Mutating a minibinder against a YopX protein domain-containing protein

The target is a YopX protein domain-containing protein.

Target sequence: MRNMSKKTWKLRVWNHMTEMQKLDILLKHAKVPHTYGRRRPEMDRPDYQEYLPGGRLDGGEQIVAYDAAGNRIWDGIWCCGSYGFEQGLIEVMGTQLLGHDDVEGWLTARQVTKMWRCRNAAKNR

Starting binder sequence: MKLTREEVEDLHFEVFSEIYGNYLLKAKAKAKEAGNEKALKILDKIEKVLKKIFKAGRKAINKLYQ

The two are predicted to dock like this:
């Protein structure tokens, strides 16, 4: 009666992670230089939580991706007002990720990672 | 420009979060409690505009710090 519980616990941990937390892990596995953190931890107040879907800090979270030289190339956000916030989904911006200078929202962590891999595969042919 | 990209992004998030959280969402909650469907329609339109302004701010910051 061993080890089956551990695999089940790992799947439960992954299934309870937010899309931003999943993206951080997927980028680590893909060896994409990035940072991940909360933008406005001081906005984590109970009176804001009453009015916001998901009960999360409205200052939100951001992942910033960098190239090998340390230049910022794209970001992903989940914050009050971002596209997909109410669904726990990611909004991204960056020409090197999207091929254009607008934003895209309502994205899962896997969708964002797939976009990046597709852009990198084309560059490395 | 003397502010860093991070400082400008923090200010942008702060301004938007105050308008969205303290004014828009509270107004929508009050209109919903009162059953005021006309007010809810107006507030939904305002919400769409606020999200477009937030996006425009993110794009402007990105261009400034390219």
């Amino acid at each position: 009666m061993r080890n089956m519980s551990k695999k089940t616990w790992k799947l439960r941990v992954w299934n309870h992670m937010t899309e931003m937390q999943k993206l951080d892990i997927l980028l680590k596995h893909a060896k994409v230089p990035h940072t991940y953190g909360r933008r406005r931890p001081e906005m984590d107040r109970p009176d804001y939580q009453e009015y916001l879907p998901g009960g999360r800090l409205d200052g939100g979270e951001q992942i910033v991706a960098y190239d090998a030289a340390g230049n910022r190339i794209w970001d992903g956000i989940w914050c009050c007002g971002s596209y997909g916030f109410e669904q726990g989904l990611i909004e991204v911006m960056g020409t090197q990720l999207l091929g254009h200078d607008d934003v895209e929202g309502w994205l899962t962590a896997r969708q964002v990672t797939k976009m990046w891999r597709c852009r990198n595969a084309a560059k490395n042919r | 420009m003397k502010l860093t990209r991070e400082e400008v992004e923090d200010l942008h998030f702060e301004v938007f979060s105050e308008i969205y959280g303290n004014y828009l969402l509270k107004a929508k909650a009050k209109a919903k409690e009162a059953g005021n469907e006309k007010a809810l329609k107006i507030l939904d339109k305002i919400e769409k505009v606020l999200k477009k302004i937030f996006k425009a701010g993110r794009k402007a910051i990105n261009k400034l710090y390219q």

Every structure and every verdict on binding here comes from a prediction rather than a measurement.

Round 1 mutates the binder's Glu9 to Lys, in the first helix. Here's the takeaway: predicted binding deteriorates sharply. Glu9 forms salt bridges with the target's Arg39 and Arg72, although it also lies near the acidic Asp75. Lysine puts a positive charge in front of those arginines, and the likely repulsion may be why the variant has no reliably predicted pose.

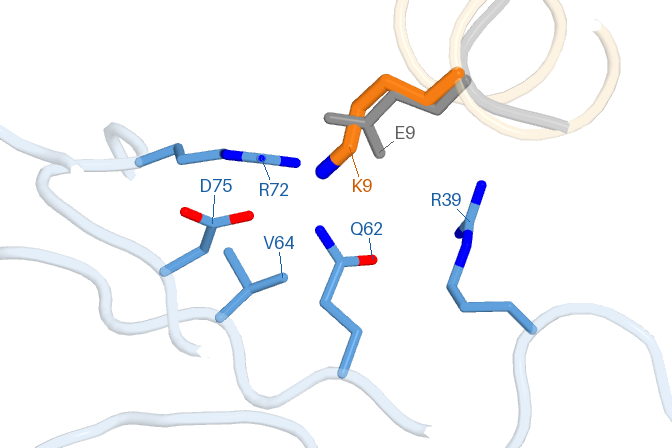
Glu9 to Lys laid onto the earlier design's pose, with the old side chain in gray, the new one in orange, and target residues including Arg39, Arg72 and Asp75 in blue. Only one of the repeated predictions is pictured each time, with dashes for its possible hydrogen bonds; some don't hold up in repeat predictions, and the text doesn't count them.

Round 2 changes Arg58 to Tyr, in the binder's second helix. Its predicted affinity, set against the starting design, comes out far behind. Arg58 pairs with the target's Asp75 and Glu91 while resting against Ile77 and Met93. The variant cannot be placed with confidence, but tyrosine has no charge to offer those acids, which probably explains the loss.

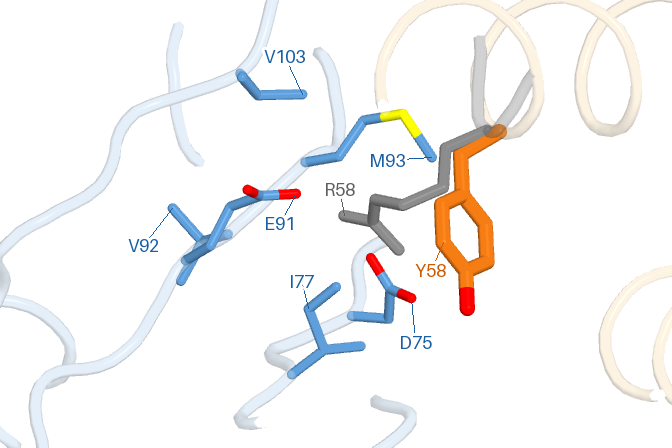
Arg58 to Tyr laid onto the earlier pose, with the target's Asp75, Ile77, Glu91 and Met93.

Round 3 tries Lys55 to Tyr on the same helix, and the variant is predicted to be a weaker binder. Lys55 lies against the target's Tyr83 and Val103 and makes a salt bridge with Asp102. A ring could in principle supply the packing, but not the charge pair. Where it actually sits remains uncertain.

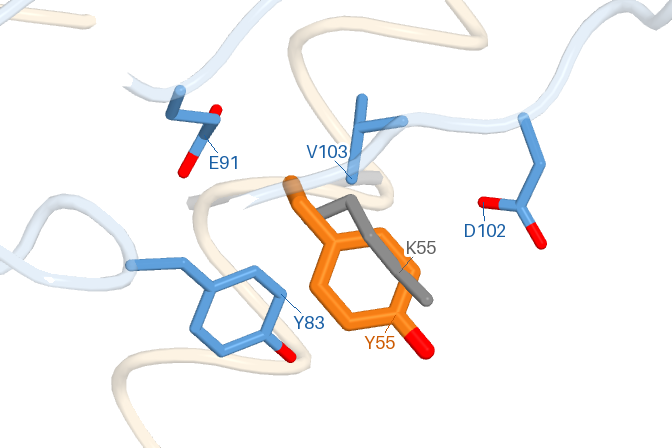
Lys55 to Tyr, with the target's Tyr83, Asp102 and Val103.

Round 4 mutates the binder's Glu9 to Trp, and computed binding falls steeply. No trustworthy pose emerges. Tryptophan gives up the salt bridges to the target's Arg39 and Arg72 without reversing the charge, so losing the acid may be damaging in itself, though the added bulk could also matter.

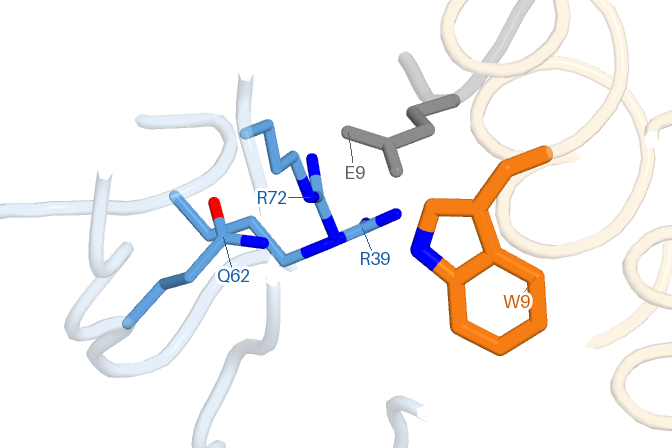
Glu9 to Trp, with the target's Arg39, Gln62 and Arg72.

Round 5 changes Lys59 to Ala, in the binder's second helix. Its expected affinity comes out behind that of the starting design, which is still the best design so far. Lys59 forms a salt bridge with the target's Asp102, and without it the pose is in doubt. The binder's Lys55 reaches the same acid, but apparently does not make Lys59 redundant.

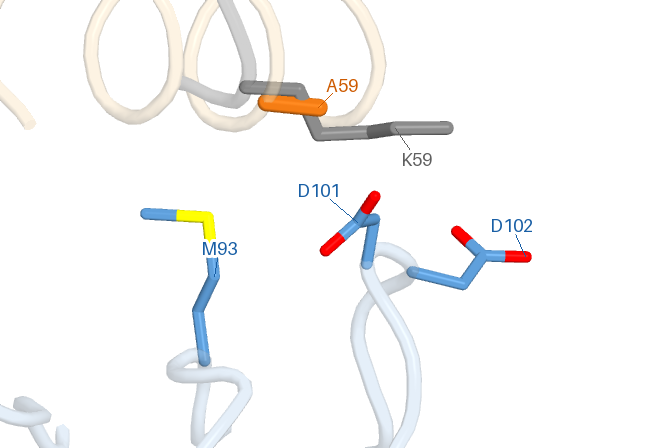
Lys59 to Ala, with the target's Met93, Asp101 and Asp102.

Round 6 mutates Glu47 to Asp, earlier in that helix. The variant is modelled as a stronger binder of the target. Glu47 sits close to the target's Glu86, another negative charge, whereas Asp47 makes no consistent contact in this model. Aspartate is one carbon shorter, so it plausibly eases the repulsion. Elsewhere, the binder's Ser17 gains a backbone hydrogen bond with the target's Tyr48. Asp47 is carried forward.

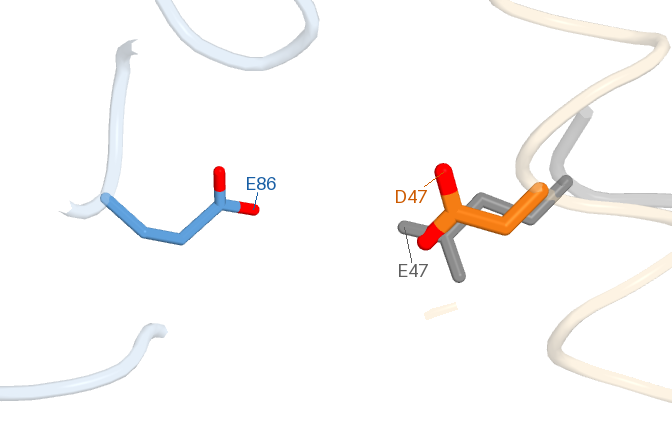
Glu47 to Asp, with the target's Glu86.

Round 7 changes the binder's Arg58 to His. The upshot is that predicted binding deteriorates badly. Histidine is shorter than arginine and mostly uncharged at neutral pH, so it is unlikely to sustain the salt bridges to the target's Asp75 and Glu91. There is no dependable structure from which to read its contacts.

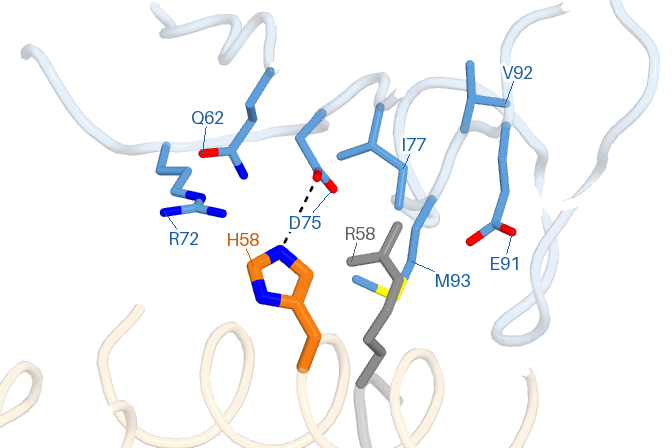
Arg58 to His, with the target's Asp75, Ile77, Glu91 and Met93.

Round 8 tries Arg58 to Lys in the binder. Its computed affinity lands far behind the best design so far, and its placement is unresolved. Lysine keeps the positive charge, so charge alone seems insufficient. Arginine's longer reach and broad, flat guanidinium group may be what let it engage the target's Asp75 and Glu91 together while covering Ile77 and Met93.

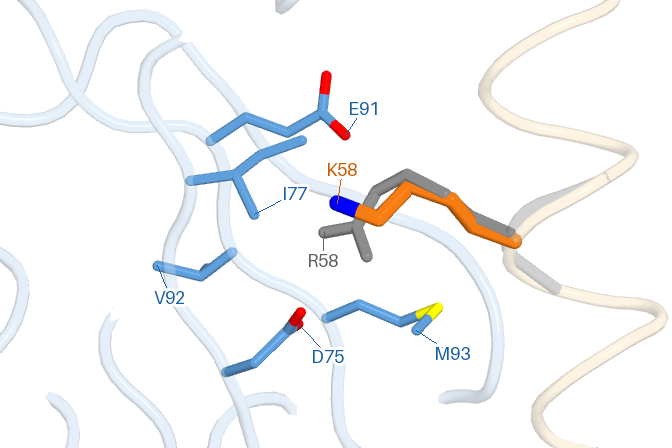
Arg58 to Lys laid onto the earlier pose, with the target's Asp75, Ile77, Glu91 and Met93.

Round 9 repeats Glu9 to Lys, now on the binder carrying Asp47, and the result is predicted to be a much weaker binder. In the best design so far, Glu9 hydrogen bonds to the target's Gln62 and pairs with Arg72. Lysine again leaves no convincing pose, suggesting that any attraction to the target's nearby Asp75 cannot replace those interactions.

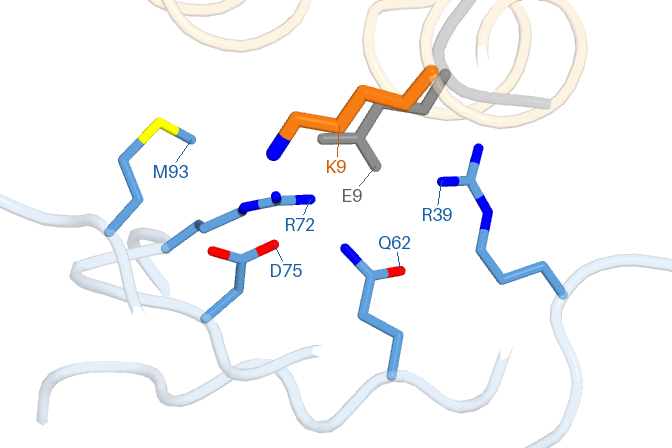
Glu9 to Lys laid onto the earlier pose, with the target's Arg39, Gln62, Arg72 and Asp75.

Round 10 mutates Arg5 to Lys, near the start of the binder's first helix. Modelled binding drops a long way. Arg5 rests against the target's Arg72 despite their shared charge, as arginines can when their flat ends stack. Lysine may keep the repulsion while losing the packing, although the pose is too uncertain to confirm this.

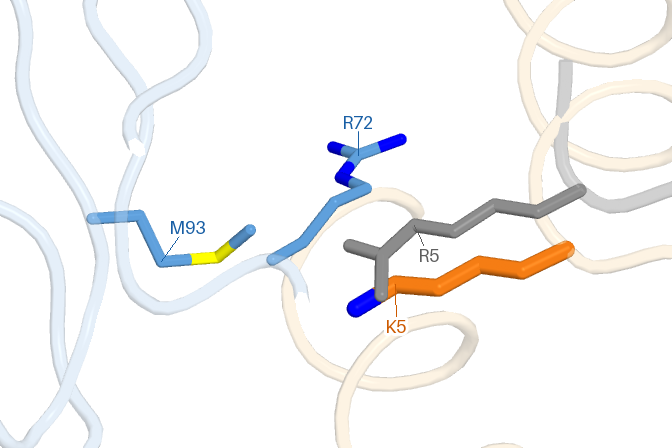
Arg5 to Lys, with the target's Arg72 and Met93.

Round 11 changes Phe13 to Gln, in the binder's first helix. Its predicted affinity, set against the best design so far, comes out ahead. Phe13 leans on the target's Arg39 and Cys79. Gln13 keeps the Cys79 contact and meets the target's Arg40 through packing and a backbone hydrogen bond. Meanwhile, the binder's Asp10 loses its packing against that arginine, and Glu14 loses its salt bridge to it. A flexible amide may suit this polar loop better than a phenyl ring, enough to outweigh those losses. Gln13 is kept alongside Asp47.

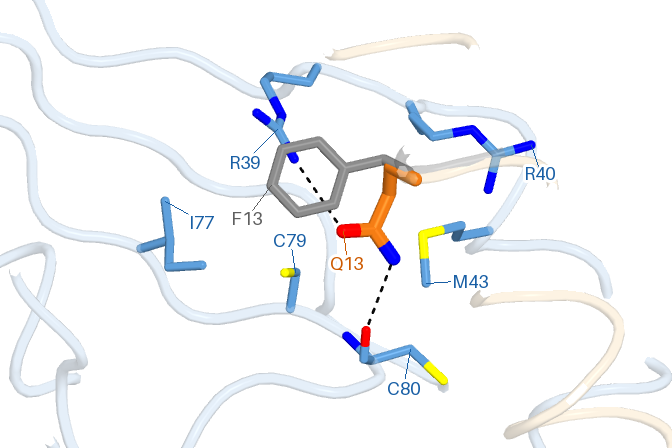
Phe13 to Gln, with the target's Arg39, Arg40, Cys79 and Cys80.

Round 12 mutates Ser17 to Ala, one turn further along the binder. This variant is expected to bind far more weakly. Ser17 now hydrogen bonds to the target's Arg40 and touches Met43, while Ala17 only grazes the target's Cys80 and Gly81. The binder also shifts: its Asp10 gains a salt bridge with the target's Arg40 and a hydrogen bond to Tyr51, and its Leu11 meets the target's Leu52. The serine hydroxyl probably helps hold the helix in place, and the new contacts do not appear to compensate.

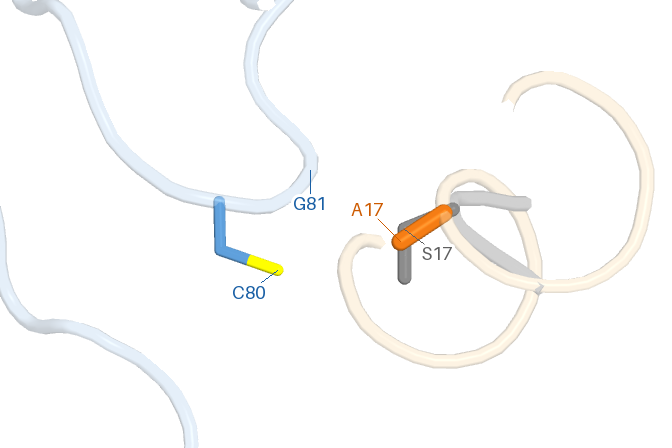
Ser17 to Ala, with the old binder laid onto the new pose beside the target's Cys80 and Gly81.

Round 13 changes the binder's neighbouring Glu18 to His. The takeaway here is that predicted binding holds about steady. Glu18 forms a salt bridge with Arg45 in a target loop, and histidine finds no lasting partner. That bridge seems to contribute little, as is common for charge pairs open to water. The mutation is not kept.

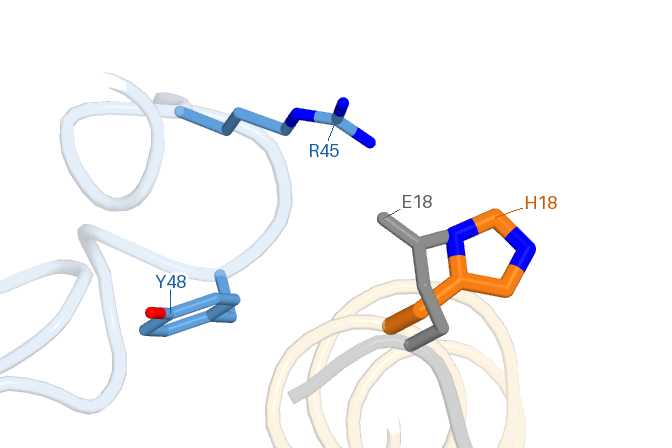
Glu18 to His, with the target's Arg45 and Tyr48.

Round 14 mutates Phe54 to His, in the binder's second helix. Its computed affinity moves ahead of the best design so far. Phe54 sits on the target's strand residues Ile77 and Cys79, whereas His54 lies against the loop residues Gly81 and Ser82. The binder's Lys51 also picks up contact with that serine. A smaller, more polar ring may fit better against a loop whose backbone is so accessible. His54 joins Gln13 and Asp47.

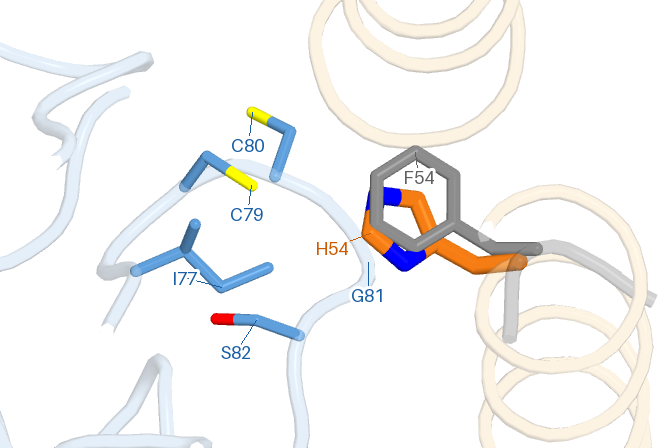
Phe54 to His, with the target's Ile77, Cys79, Gly81 and Ser82.

Round 15 tries Glu9 to Tyr in the binder, giving a variant predicted to bind much more weakly. Tyr9 still touches the target's Arg72, but the salt bridge to it and the hydrogen bond to Gln62 are gone. Together with lysine and tryptophan, this suggests that the position depends on its carboxylate and that packing is a poor substitute.

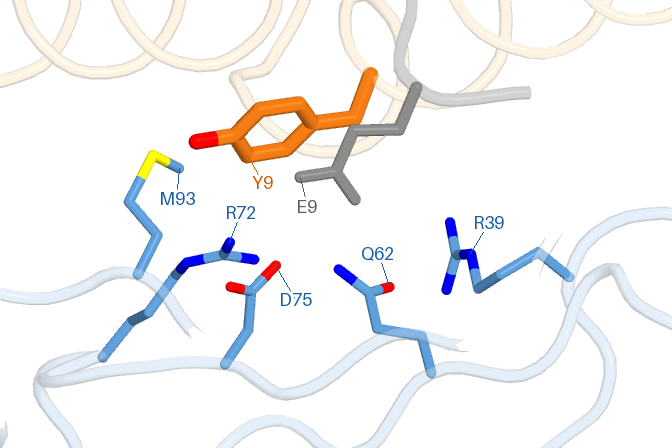
Glu9 to Tyr, with the target's Gln62, Arg72 and Asp75.

Round 16 revisits the binder's Arg5 to Lys, now with Gln13 and His54 in place. Predicted binding deteriorates severely. The contact with the target's Arg72 disappears, Lys5 finds no stable partner, and the binder adopts a different pose. This fits the idea that packing at position 5 helps orient the binder.

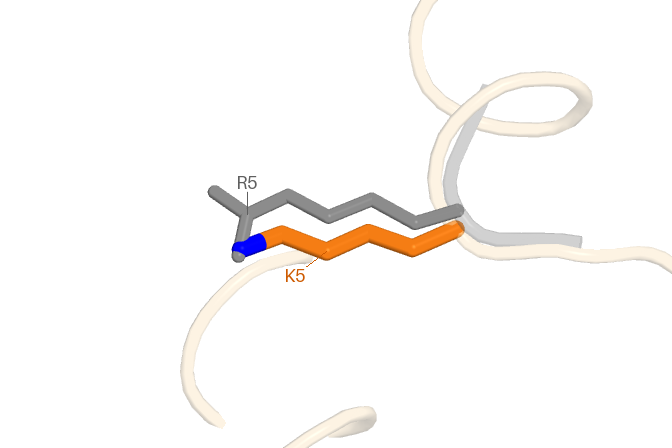
Arg5 to Lys, with the old binder laid onto the new pose and no target residue close enough to draw.

Round 17 changes the binder's Arg5 to Gln. Its modelled affinity comes out roughly even with the best design so far. Gln5 stays against the target's Arg72 without the like charge. The binder's Glu6 gains a salt bridge to that arginine, and its Lys59 gains contact with the target's Val103, though these additions bring no clear predicted benefit. Position 5 seems to need the packing more than the charge. Arg5 is retained.

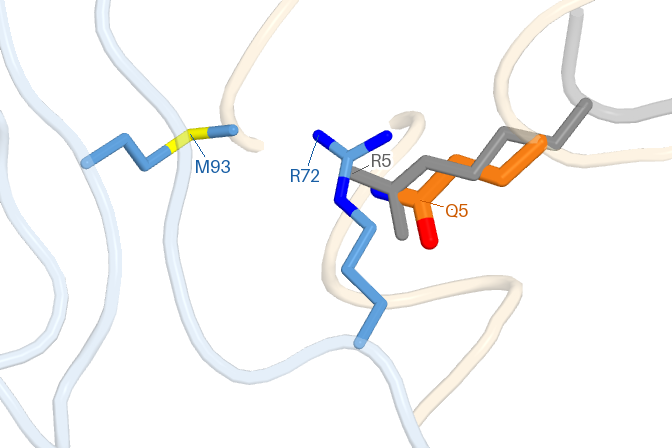
Arg5 to Gln, with the target's Arg72 and Met93.

The best design overall comes from round 14 and combines Phe13 to Gln, Glu47 to Asp and Phe54 to His. It is predicted to bind far better than the starting design, with a confidently modelled interface.

Final binder sequence: MKLTREEVEDLHQEVFSEIYGNYLLKAKAKAKEAGNEKALKILDKIDKVLKKIHKAGRKAINKLYQ

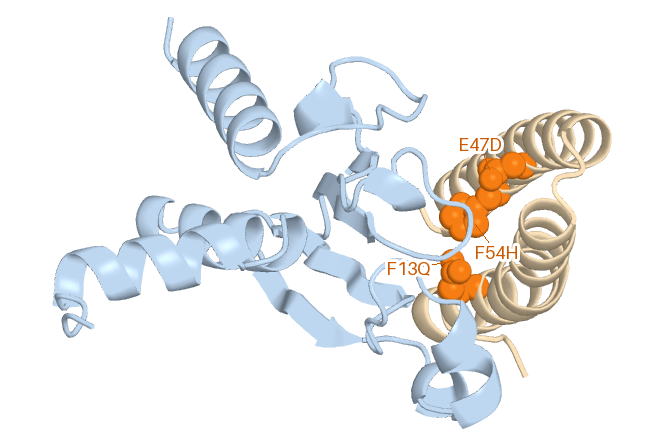
The whole final complex, with the target in pale blue, the binder in pale orange, and the changed side chains Gln13, Asp47 and His54 as orange spheres.

For this target, the predictions favor a binder whose second helix meets acids with positive side chains. That means arginine at 58 for the target's Asp75 and Glu91, and lysines at 55 and 59 for its Asp102. The binder's Lys51 pairs with the target's Glu86, though no round tests it. Histidine is preferred to phenylalanine at 54, beside the target's Gly81 and Ser82. Aspartate is preferred to glutamate at 47, although it is still near the target's Glu86 in the final model, so any relief from repulsion is probably partial.

On the first helix, the predictions favor glutamate at 9 for the target's Gln62 and Arg72, and arginine or glutamine at 5 to lie against that same arginine. They also favor neutral polar side chains at 13 and 17. In the final model, the binder's Gln13 touches the target's Cys79 and hydrogen bonds to the backbone of Cys80, while its Ser17 rests on the target's Tyr48. These partners vary between models, so the preferences are clearer than their causes. Position 18 tolerates histidine.

The changes to avoid, on these predictions, are lysine or a large aromatic at 9, tyrosine or histidine at 58, alanine at 17, and loss of the positive charge at 55 or 59. Even the seemingly mild swap of arginine for lysine, at either 5 or 58, carries a large predicted cost.